# Side-chain replacements in a minibinder against Imm1

The target is the immunity protein Imm1 from Achromobacter.

Target sequence: MKIKKLIEERRVDERVAVSERADPSNAEAVAALDQLDGAQFSSIAFVTEDETVMAIGGGGDGAFVVSITLDDDARIYTLIDPTRSEDHDQDVVVGGQAGSYQQYQCVDRDMAKAALLYFQQEGQPSPDLKWVSE

Starting binder sequence: MEKEKKKKLGFIFPYKDPKNKKIRVYGVDVIVSDEGEIEEVKVYEVPPEIRSKVLKRVKSLLKRLQ

In silico complex, binder last:
């Protein structure tokens, strides 16, 4: 397993409560994803030992945004659903704030979960999914 | 001039605070002109004391990706 830290950001009243767990199991990682609601809990980070980070935001209306960022800032990979529109946007709550995201990068829970489970195993973007490198 | 259909590119950005090593996840909107130039970068819910550092890091990443 490649993930060393699970970081959850929950809003409690007007404050952000940040928690961190070491060495999360598959079940713990999936449970965090399942609890994202796009409201009080709208962002998670999964960090590897070499400091590659998967960030997942959203959860409202079953929409998620997923990125993988290399620690040296060389590359950012954004998960996409190629069946969705590049021309239309939708609001997704990330870190407690609605932002405007192309529908193309708003994936469903199953796709986010597949990306997460591969990342936990390999620490890399899943080759069975589509990513845009930025 | 065409319609004001500027490209808005949202992405999710983790930032590691170098002092306390804590990681926070931020949403970012990037407004891009018809010519592909970055006109504006918005980072949401960033504490005031680190806002300029987070913005600098985001702009550095975006500059590298151009």
């Amino acid at each position: 397993m490649k993930i060393k830290k699970l970081i959850e950001e929950r809003r409690v009243d007007e404050r952000v409560a940040v928690s961190e767990r070491a060495d999360p199991s598959n079940a713990e990682a999936v449970a965090a994803l399942d609890q994202l609601d796009g409201a009080q809990f709208s962002s998670i980070a999964f960090v590897t030992e070499d400091e590659t980070v998967m960030a997942i935001g959203g959860g409202g209306d079953g929409a998620f945004v997923v990125s993988i960022t290399l620690d040296d800032d060389a590359r950012i990979y954004t998960l996409i659903d190629p069946t969705r529109s590049e021309d239309h946007d939708q609001d997704v709550v990330v870190g407690g704030q609605a932002g405007s995201y192309q529908q193309y990068q708003c994936v469903d829970r199953d796709m986010a979960k597949a990306a997460l489970l591969y990342f936990q195993q390999e620490g890399q973007p899943s080759p069975d999914l589509k990513w845009v490198s930025e | 001039m065409e319609k004001e259909k500027k490209k808005k590119l949202g992405f999710i950005f983790p930032y590691k605070d170098p002092k306390n090593k804590k990681i926070r996840v931020y949403g970012v909107d990037v407004i891009v002109s018809d010519e592909g130039e970055i006109e504006e970068v918005k980072v949401y819910e960033v504490p005031p004391e680190i806002r300029s550092k987070v913005l600098k890091r985001v702009k550095s990443l975006l500059k590298r990706l151009q």

All structures and outcomes here come from a prediction model, and none is measured in an experiment.

1. Replacing two residues of the starting binder, I12L and I23K, reduces predicted binding. In the parent, I12 lies against target A55, I56, V65, S67 and V94, and I23 against target I7 and V47. The variant has no reliable modelled placement. A charged lysine probably suits the second, nonpolar patch poorly, although the leucine may also contribute.

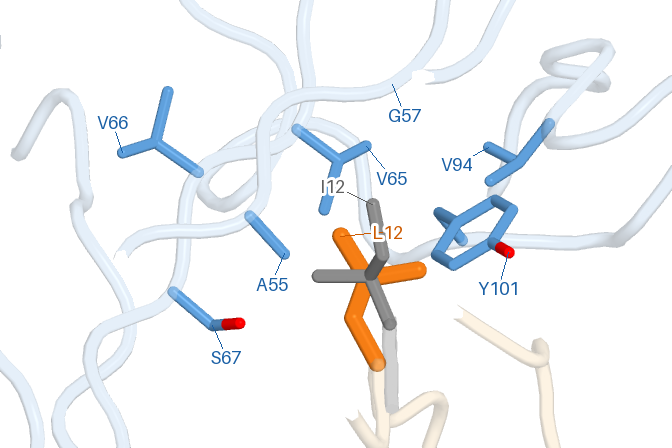
I12L near target A55, V65, S67 and V94, with the old side chain gray, the new one orange and target residues blue. Here and below, any dashes link polar atoms that lie close in one sampled model; the discussion ignores those that don't recur across predictions.

2. With G10A, I12P and L65M, the model finds binding less likely. The parent's G10 backbone hydrogen-bonds to target Q105 and its L65 meets target E134, but the variant's contacts cannot be assigned with confidence. Proline lacks a backbone NH and may distort the first strand at position 12, though its effect is not isolated.

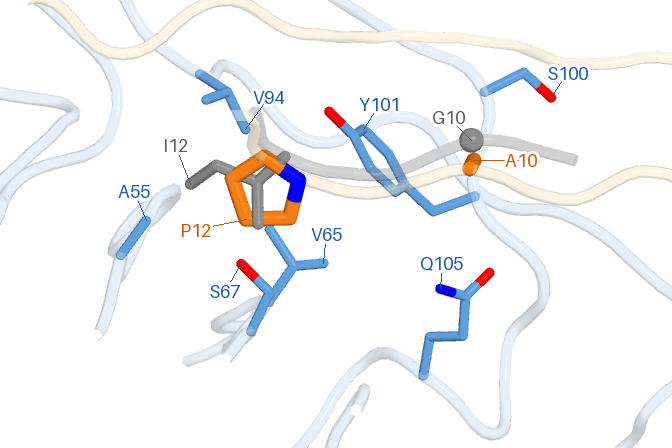
I12P and G10A, with target V65, V94, S100 and Q105.

3. V25L, L61K and R64S together lower predicted binding. In the parent, V25 on the second strand rests on target S43, A45 and A55, while L61 and R64 on the helix contact target D73. The model cannot place the variant confidently, so crowding by the longer leucine and weakened helix contacts both remain possible causes.

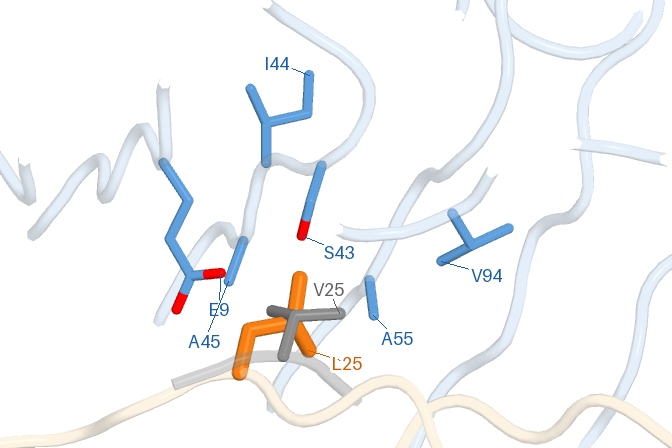
V25L beside target S43, A45 and A55.

4. Predicted binding is reduced by P14H, R24W and L61N. The parent's P14 sits against target V53 and T69, and its R24 forms a salt bridge with target E9. Tryptophan cannot supply that charge pairing, and the other replacements add polarity at contact sites. Either change might explain why no dependable complex emerges.

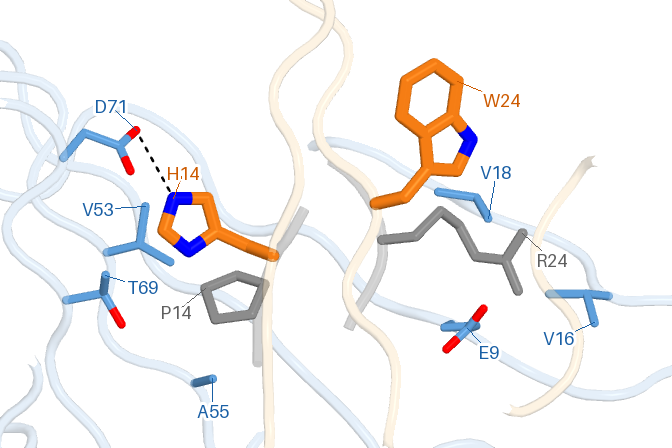
P14H and R24W, with target E9, V18, V53 and T69.

5. The single replacement Y44A improves predicted binding, and this variant becomes the parent. The loop tyrosine lies against target Q97; alanine keeps that contact and adds a hydrogen bond from its backbone. Binder G27 gains a backbone hydrogen bond with target V94, L61 reaches target E134, and P14 trades target T69 for A55. Removing the ring may let the binder settle more closely.

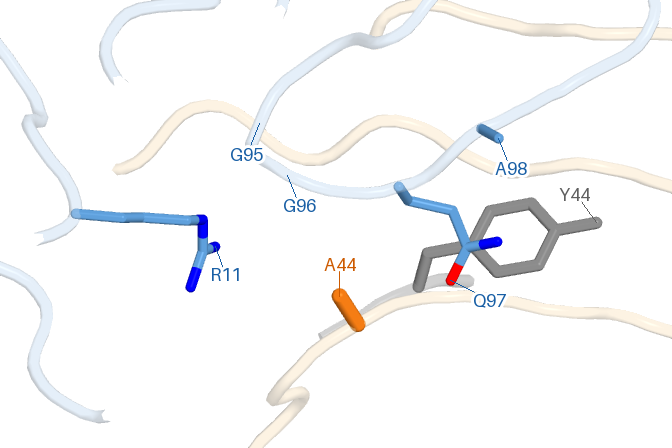
Y44A next to target G95, G96 and Q97.

6. L9F, P14V and S60R make binding more likely by the model, and all three are carried forward. Position 9 only grazes the target before and after, position 60 has no consistent contact, and V14 still meets target V53. Binder I23 now also reaches V53, while the A44 hydrogen bond disappears. Valine generally suits a strand better than proline, but no one replacement can be credited.

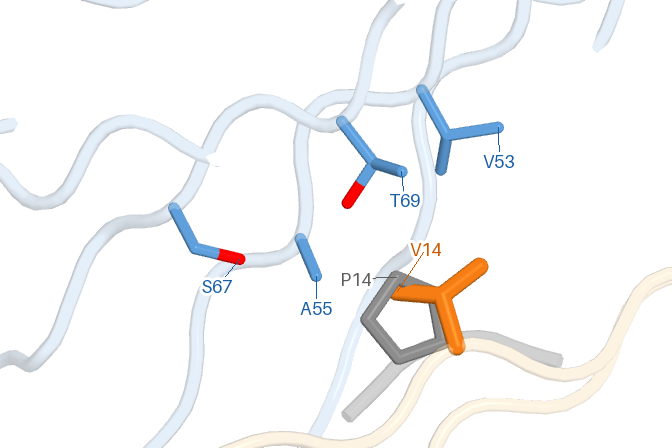
P14V with target V53, A55 and T69.

7. Combining F9L, R24K and V25I reduces predicted binding. The parent's R24 lies along target E9 and V18 and forms a salt bridge with E9, whereas lysine hardly reaches that glutamate. Binder I25 keeps the valine's partners, and position 9 stays peripheral. The lost salt bridge is a plausible cause, suggesting that positive charge alone may not suffice.

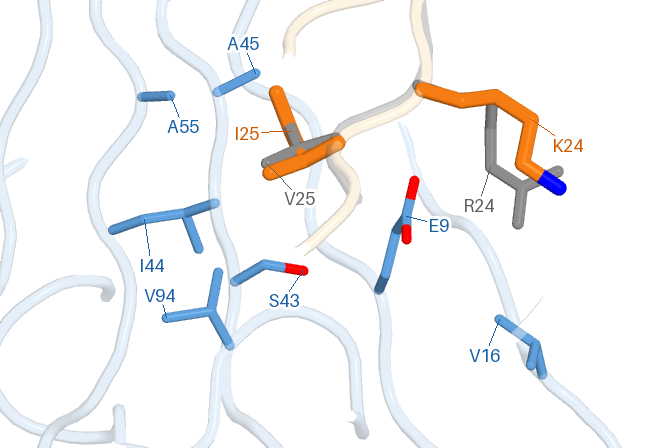
V25I and R24K near target E9, S43, A45 and A55.

8. I12Q with E45D leaves predicted binding essentially unchanged, and the parent is retained. Binder Q12 adds hydrogen bonds to target S67 and the G57 backbone. Binder D45 forms a salt bridge with target R11 and contacts V16, both of which the glutamate only brushes. Binder V25, however, loses target S43 and A45, so gains and losses may cancel.

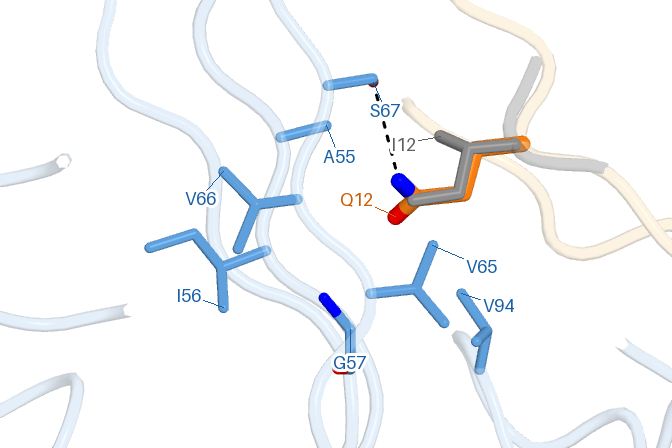
I12Q among target G57, V65, S67 and V94.

9. The variant carrying I12M, K21R and V28S is less likely to bind, by the model. Methionine extends contact from target V65 and V94 to A55, I56, V66 and S67, and binder R21 gains a salt bridge with target E51. These gains do not explain the decline. Position 28 stays marginal to the interface, although serine may support its strand less well than valine.

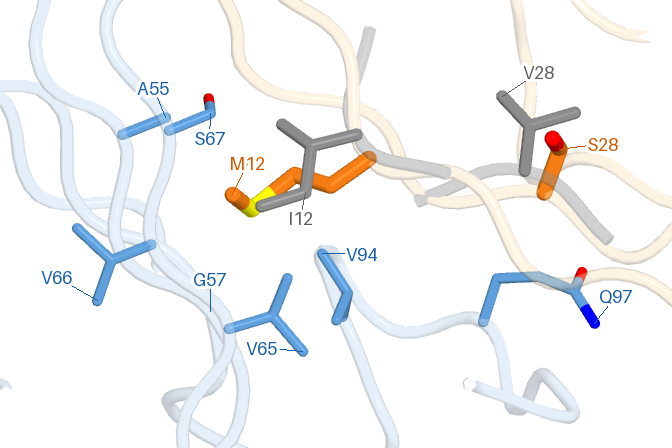
I12M and V28S, with target V65, S67, V94 and Q97.

10. I12M, V14A and R64A reduce predicted binding sharply. Methionine again broadens its contacts and A14 still meets target V53, but A64 largely loses touch with target E134. The bond from binder G27 to target V94 also disappears, as does the salt bridge from binder R57 to E134. The two shortened side chains may loosen strands and helix together.

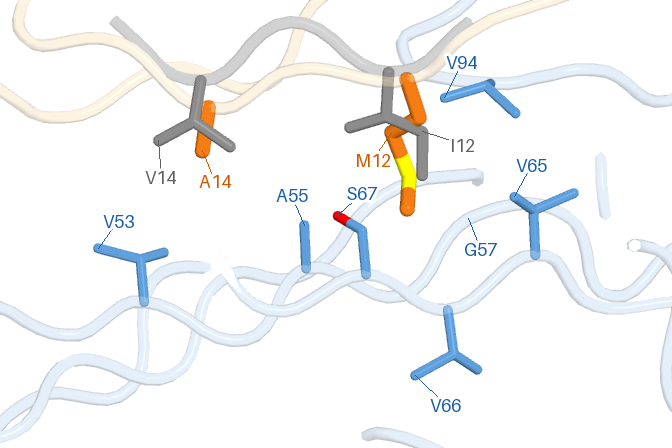
I12M and V14A, with target V53, A55, V65 and V94.

11. I12Y alone lowers predicted binding. Tyrosine keeps the isoleucine's contacts with target V65 and V94, reaches Y101, and hydrogen-bonds to V66 and S67. Meanwhile, binder I23 loses target V53 and binder V25 loses target A45. The large ring appears to make its own contacts at the expense of the neighbouring strand.

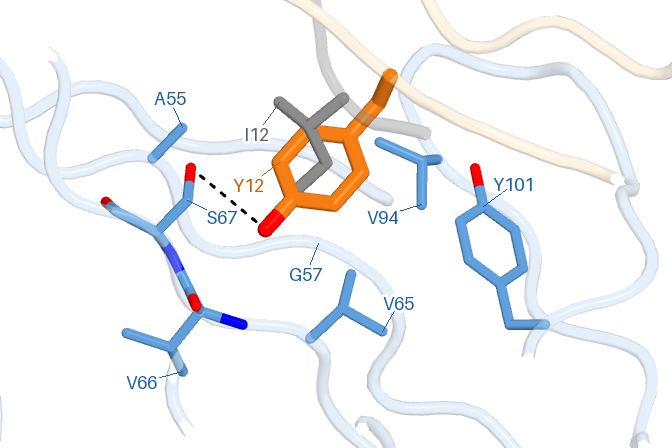
I12Y among target V65, V66, S67, V94 and Y101.

12. With G27V, D29Q and R64N, predicted binding falls steeply. In the parent, G27 bonds backbone to backbone with target V94, while D29 touches target G99 and hydrogen-bonds to the S100 backbone. The variant's placement is uncertain. A branched side chain at position 27 could obstruct the close approach that glycine allows, though the other replacements may share responsibility.

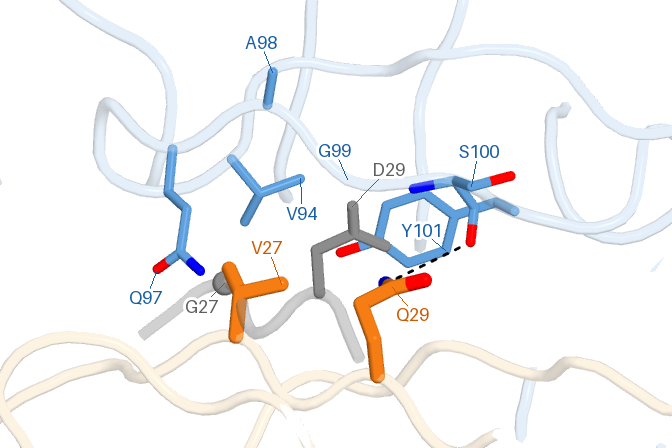
D29Q and G27V near target V94, G99 and S100.

13. R64Q leaves predicted binding about level and is not adopted. Arginine rests against target E134, whereas glutamine only skims it. This helix contact therefore seems dispensable, which suggests that its loss alone does not account for the large declines in variants 10 and 12.

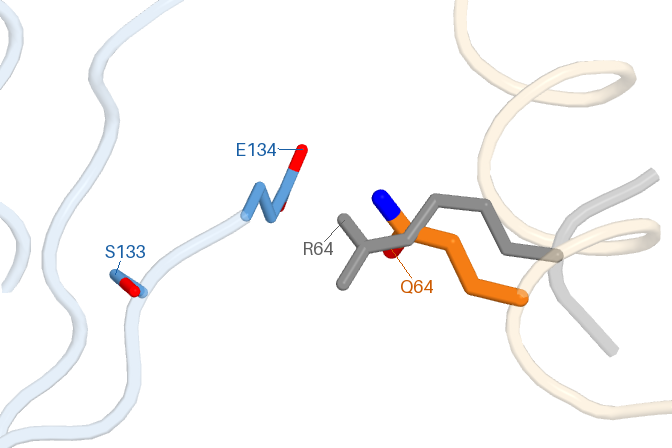
R64Q beside target S133 and E134.

14. F11W and D29N make binding less likely in the model. Position 11 exchanges a backbone hydrogen bond to target Y101 for a bond to target E134, while N29 keeps the aspartate's contacts. New hydrogen bonds appear elsewhere, but binder G27 loses its bond to target V94, and binder R57 its salt bridge to E134. Variant 10 shares both losses, hinting that these links matter.

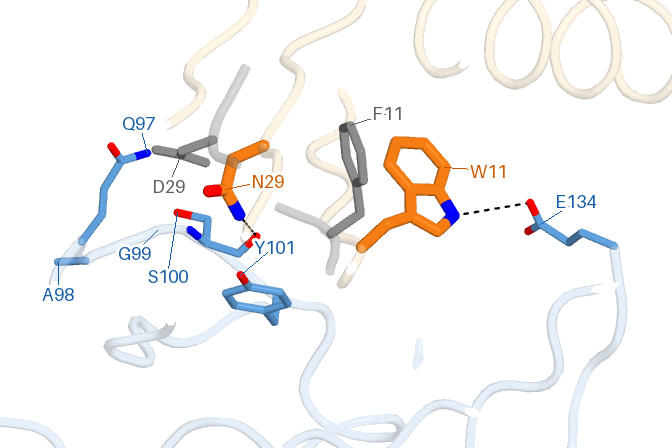
D29N and F11W, with target G99, S100, Y101 and E134.

15. F11N, R24K and Y26A greatly reduce predicted binding, leaving no trustworthy arrangement of the complex. Lysine may again forfeit the salt bridge with target E9. In the parent, F11 contacts target Y101 through its backbone and Y26 scarcely meets target V94, so these rings may serve mainly to support the binder's own fold.

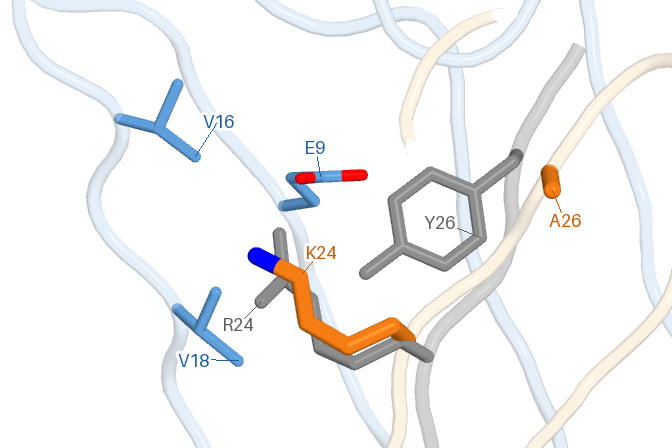
R24K and Y26A near target E9, V16 and V18.

16. On its own, I12M leaves predicted binding effectively unchanged, so the parent keeps isoleucine. Methionine adds target A55, V66 and S67 to the existing contacts with V65 and V94, without evident benefit. The declines in variants 9 and 10 therefore probably involve the accompanying replacements.

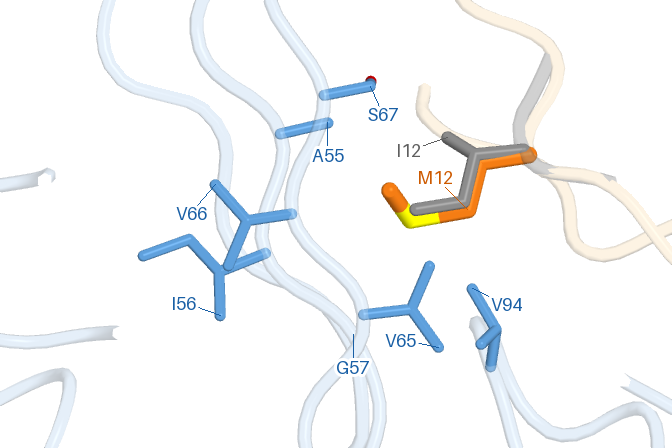
I12M among target A55, V65, V66, S67 and V94.

17. G10A improves predicted binding and enters the parent. Alanine preserves the glycine's backbone hydrogen bond with target S100 and adds contact with G99, S100 and Y101. Binder K8 also gains a hydrogen bond to S100. The methyl group seems to fill a small gap, which points toward the other replacements as the problem in variant 2.

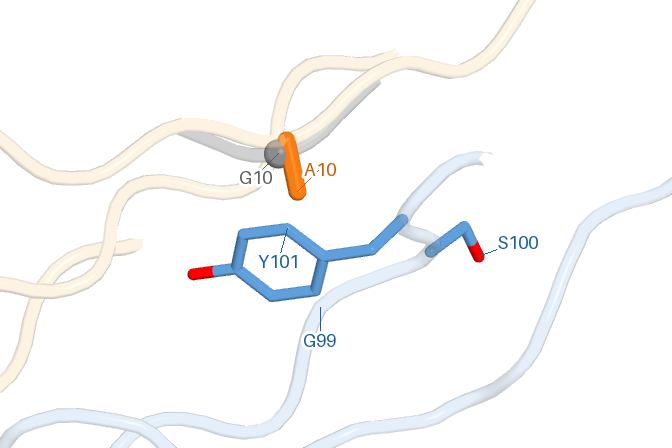
G10A beside target G99, S100 and Y101.

18. D17S makes no appreciable difference to predicted binding and is not kept. Neither aspartate nor serine holds a consistent contact with the target, in keeping with a position outside the interface.

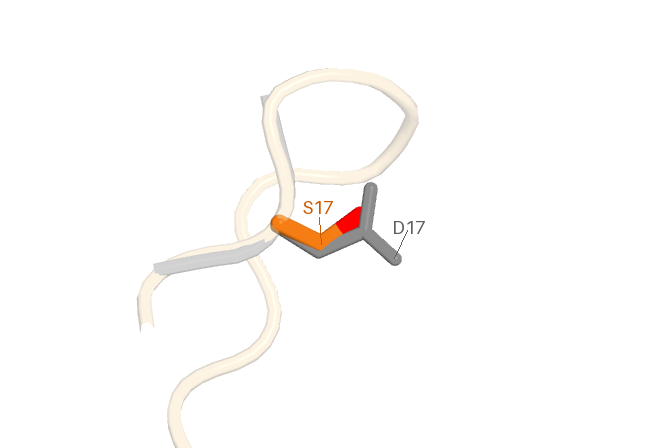
D17S, with no target residue near enough to be drawn.

19. E45D and V58A together improve predicted binding, and both are retained. Aspartate keeps the salt bridge that glutamate makes with target R11 in this parent and adds contact with target V16. Binder R24 also no longer sits close to the like-charged R11. Position 58 has no stable target contact, yet it may contribute indirectly, since E45D is never tested alone and brings no net gain in variant 8.

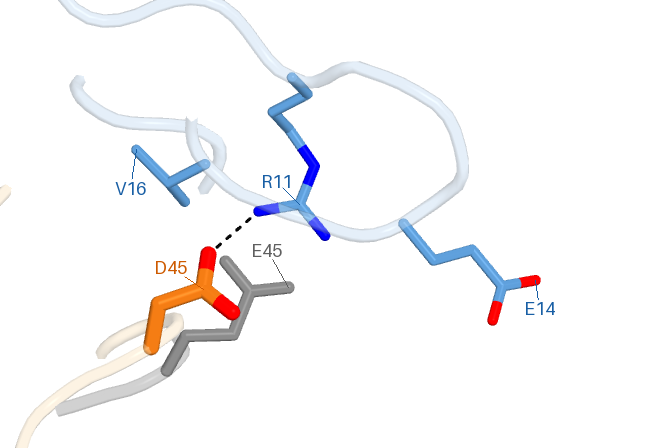
E45D near target R11, E14 and V16.

Variant 19 is the best design overall, carrying L9F, G10A, P14V, Y44A, E45D, V58A and S60R. Its predicted binding is greatly improved over the start, and its interface is modelled with confidence.

Final binder sequence: MEKEKKKKFAFIFVYKDPKNKKIRVYGVDVIVSDEGEIEEVKVADVPPEIRSKVLKRAKRLLKRLQ

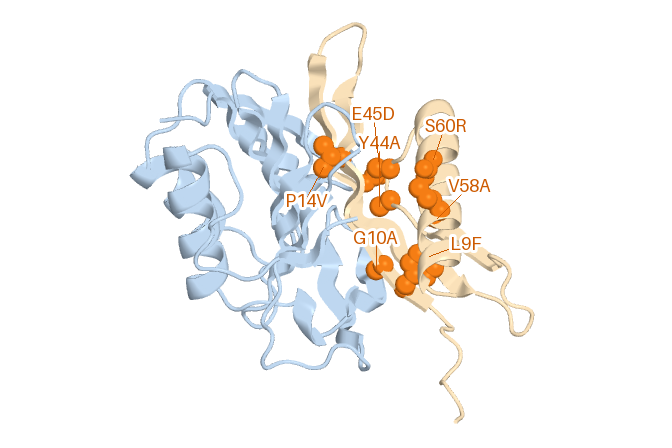
The whole final complex, with the target pale blue, the binder pale orange and side chains that differ from the start as orange spheres.

The predictions favor a binder whose two strands present modest nonpolar side chains to Imm1: I12 against target V65 and V94, V14 against target V53, I23 against target I7 and V47, and V25 against target S43 and A55. Small residues are favored along target residues 94 to 101. Alanine at binder positions 10 and 44 has the clearest support, since each helps as a single replacement, while binder G27 and D29 hydrogen-bond to the target backbone.

Around this core, the model favors complementary charges: binder R24 with target E9, D45 with target R11, K21 with target E51, K6 with target D89, and R57 with target E134.

The predictions disfavor tyrosine at binder position 12, where methionine's extra contacts also bring no gain. Less certainly, because the evidence comes from combined replacements, they argue against proline in the first strand, charge at position 23, bulk at position 27, replacing R24, and removing the aromatic rings at positions 11 and 26.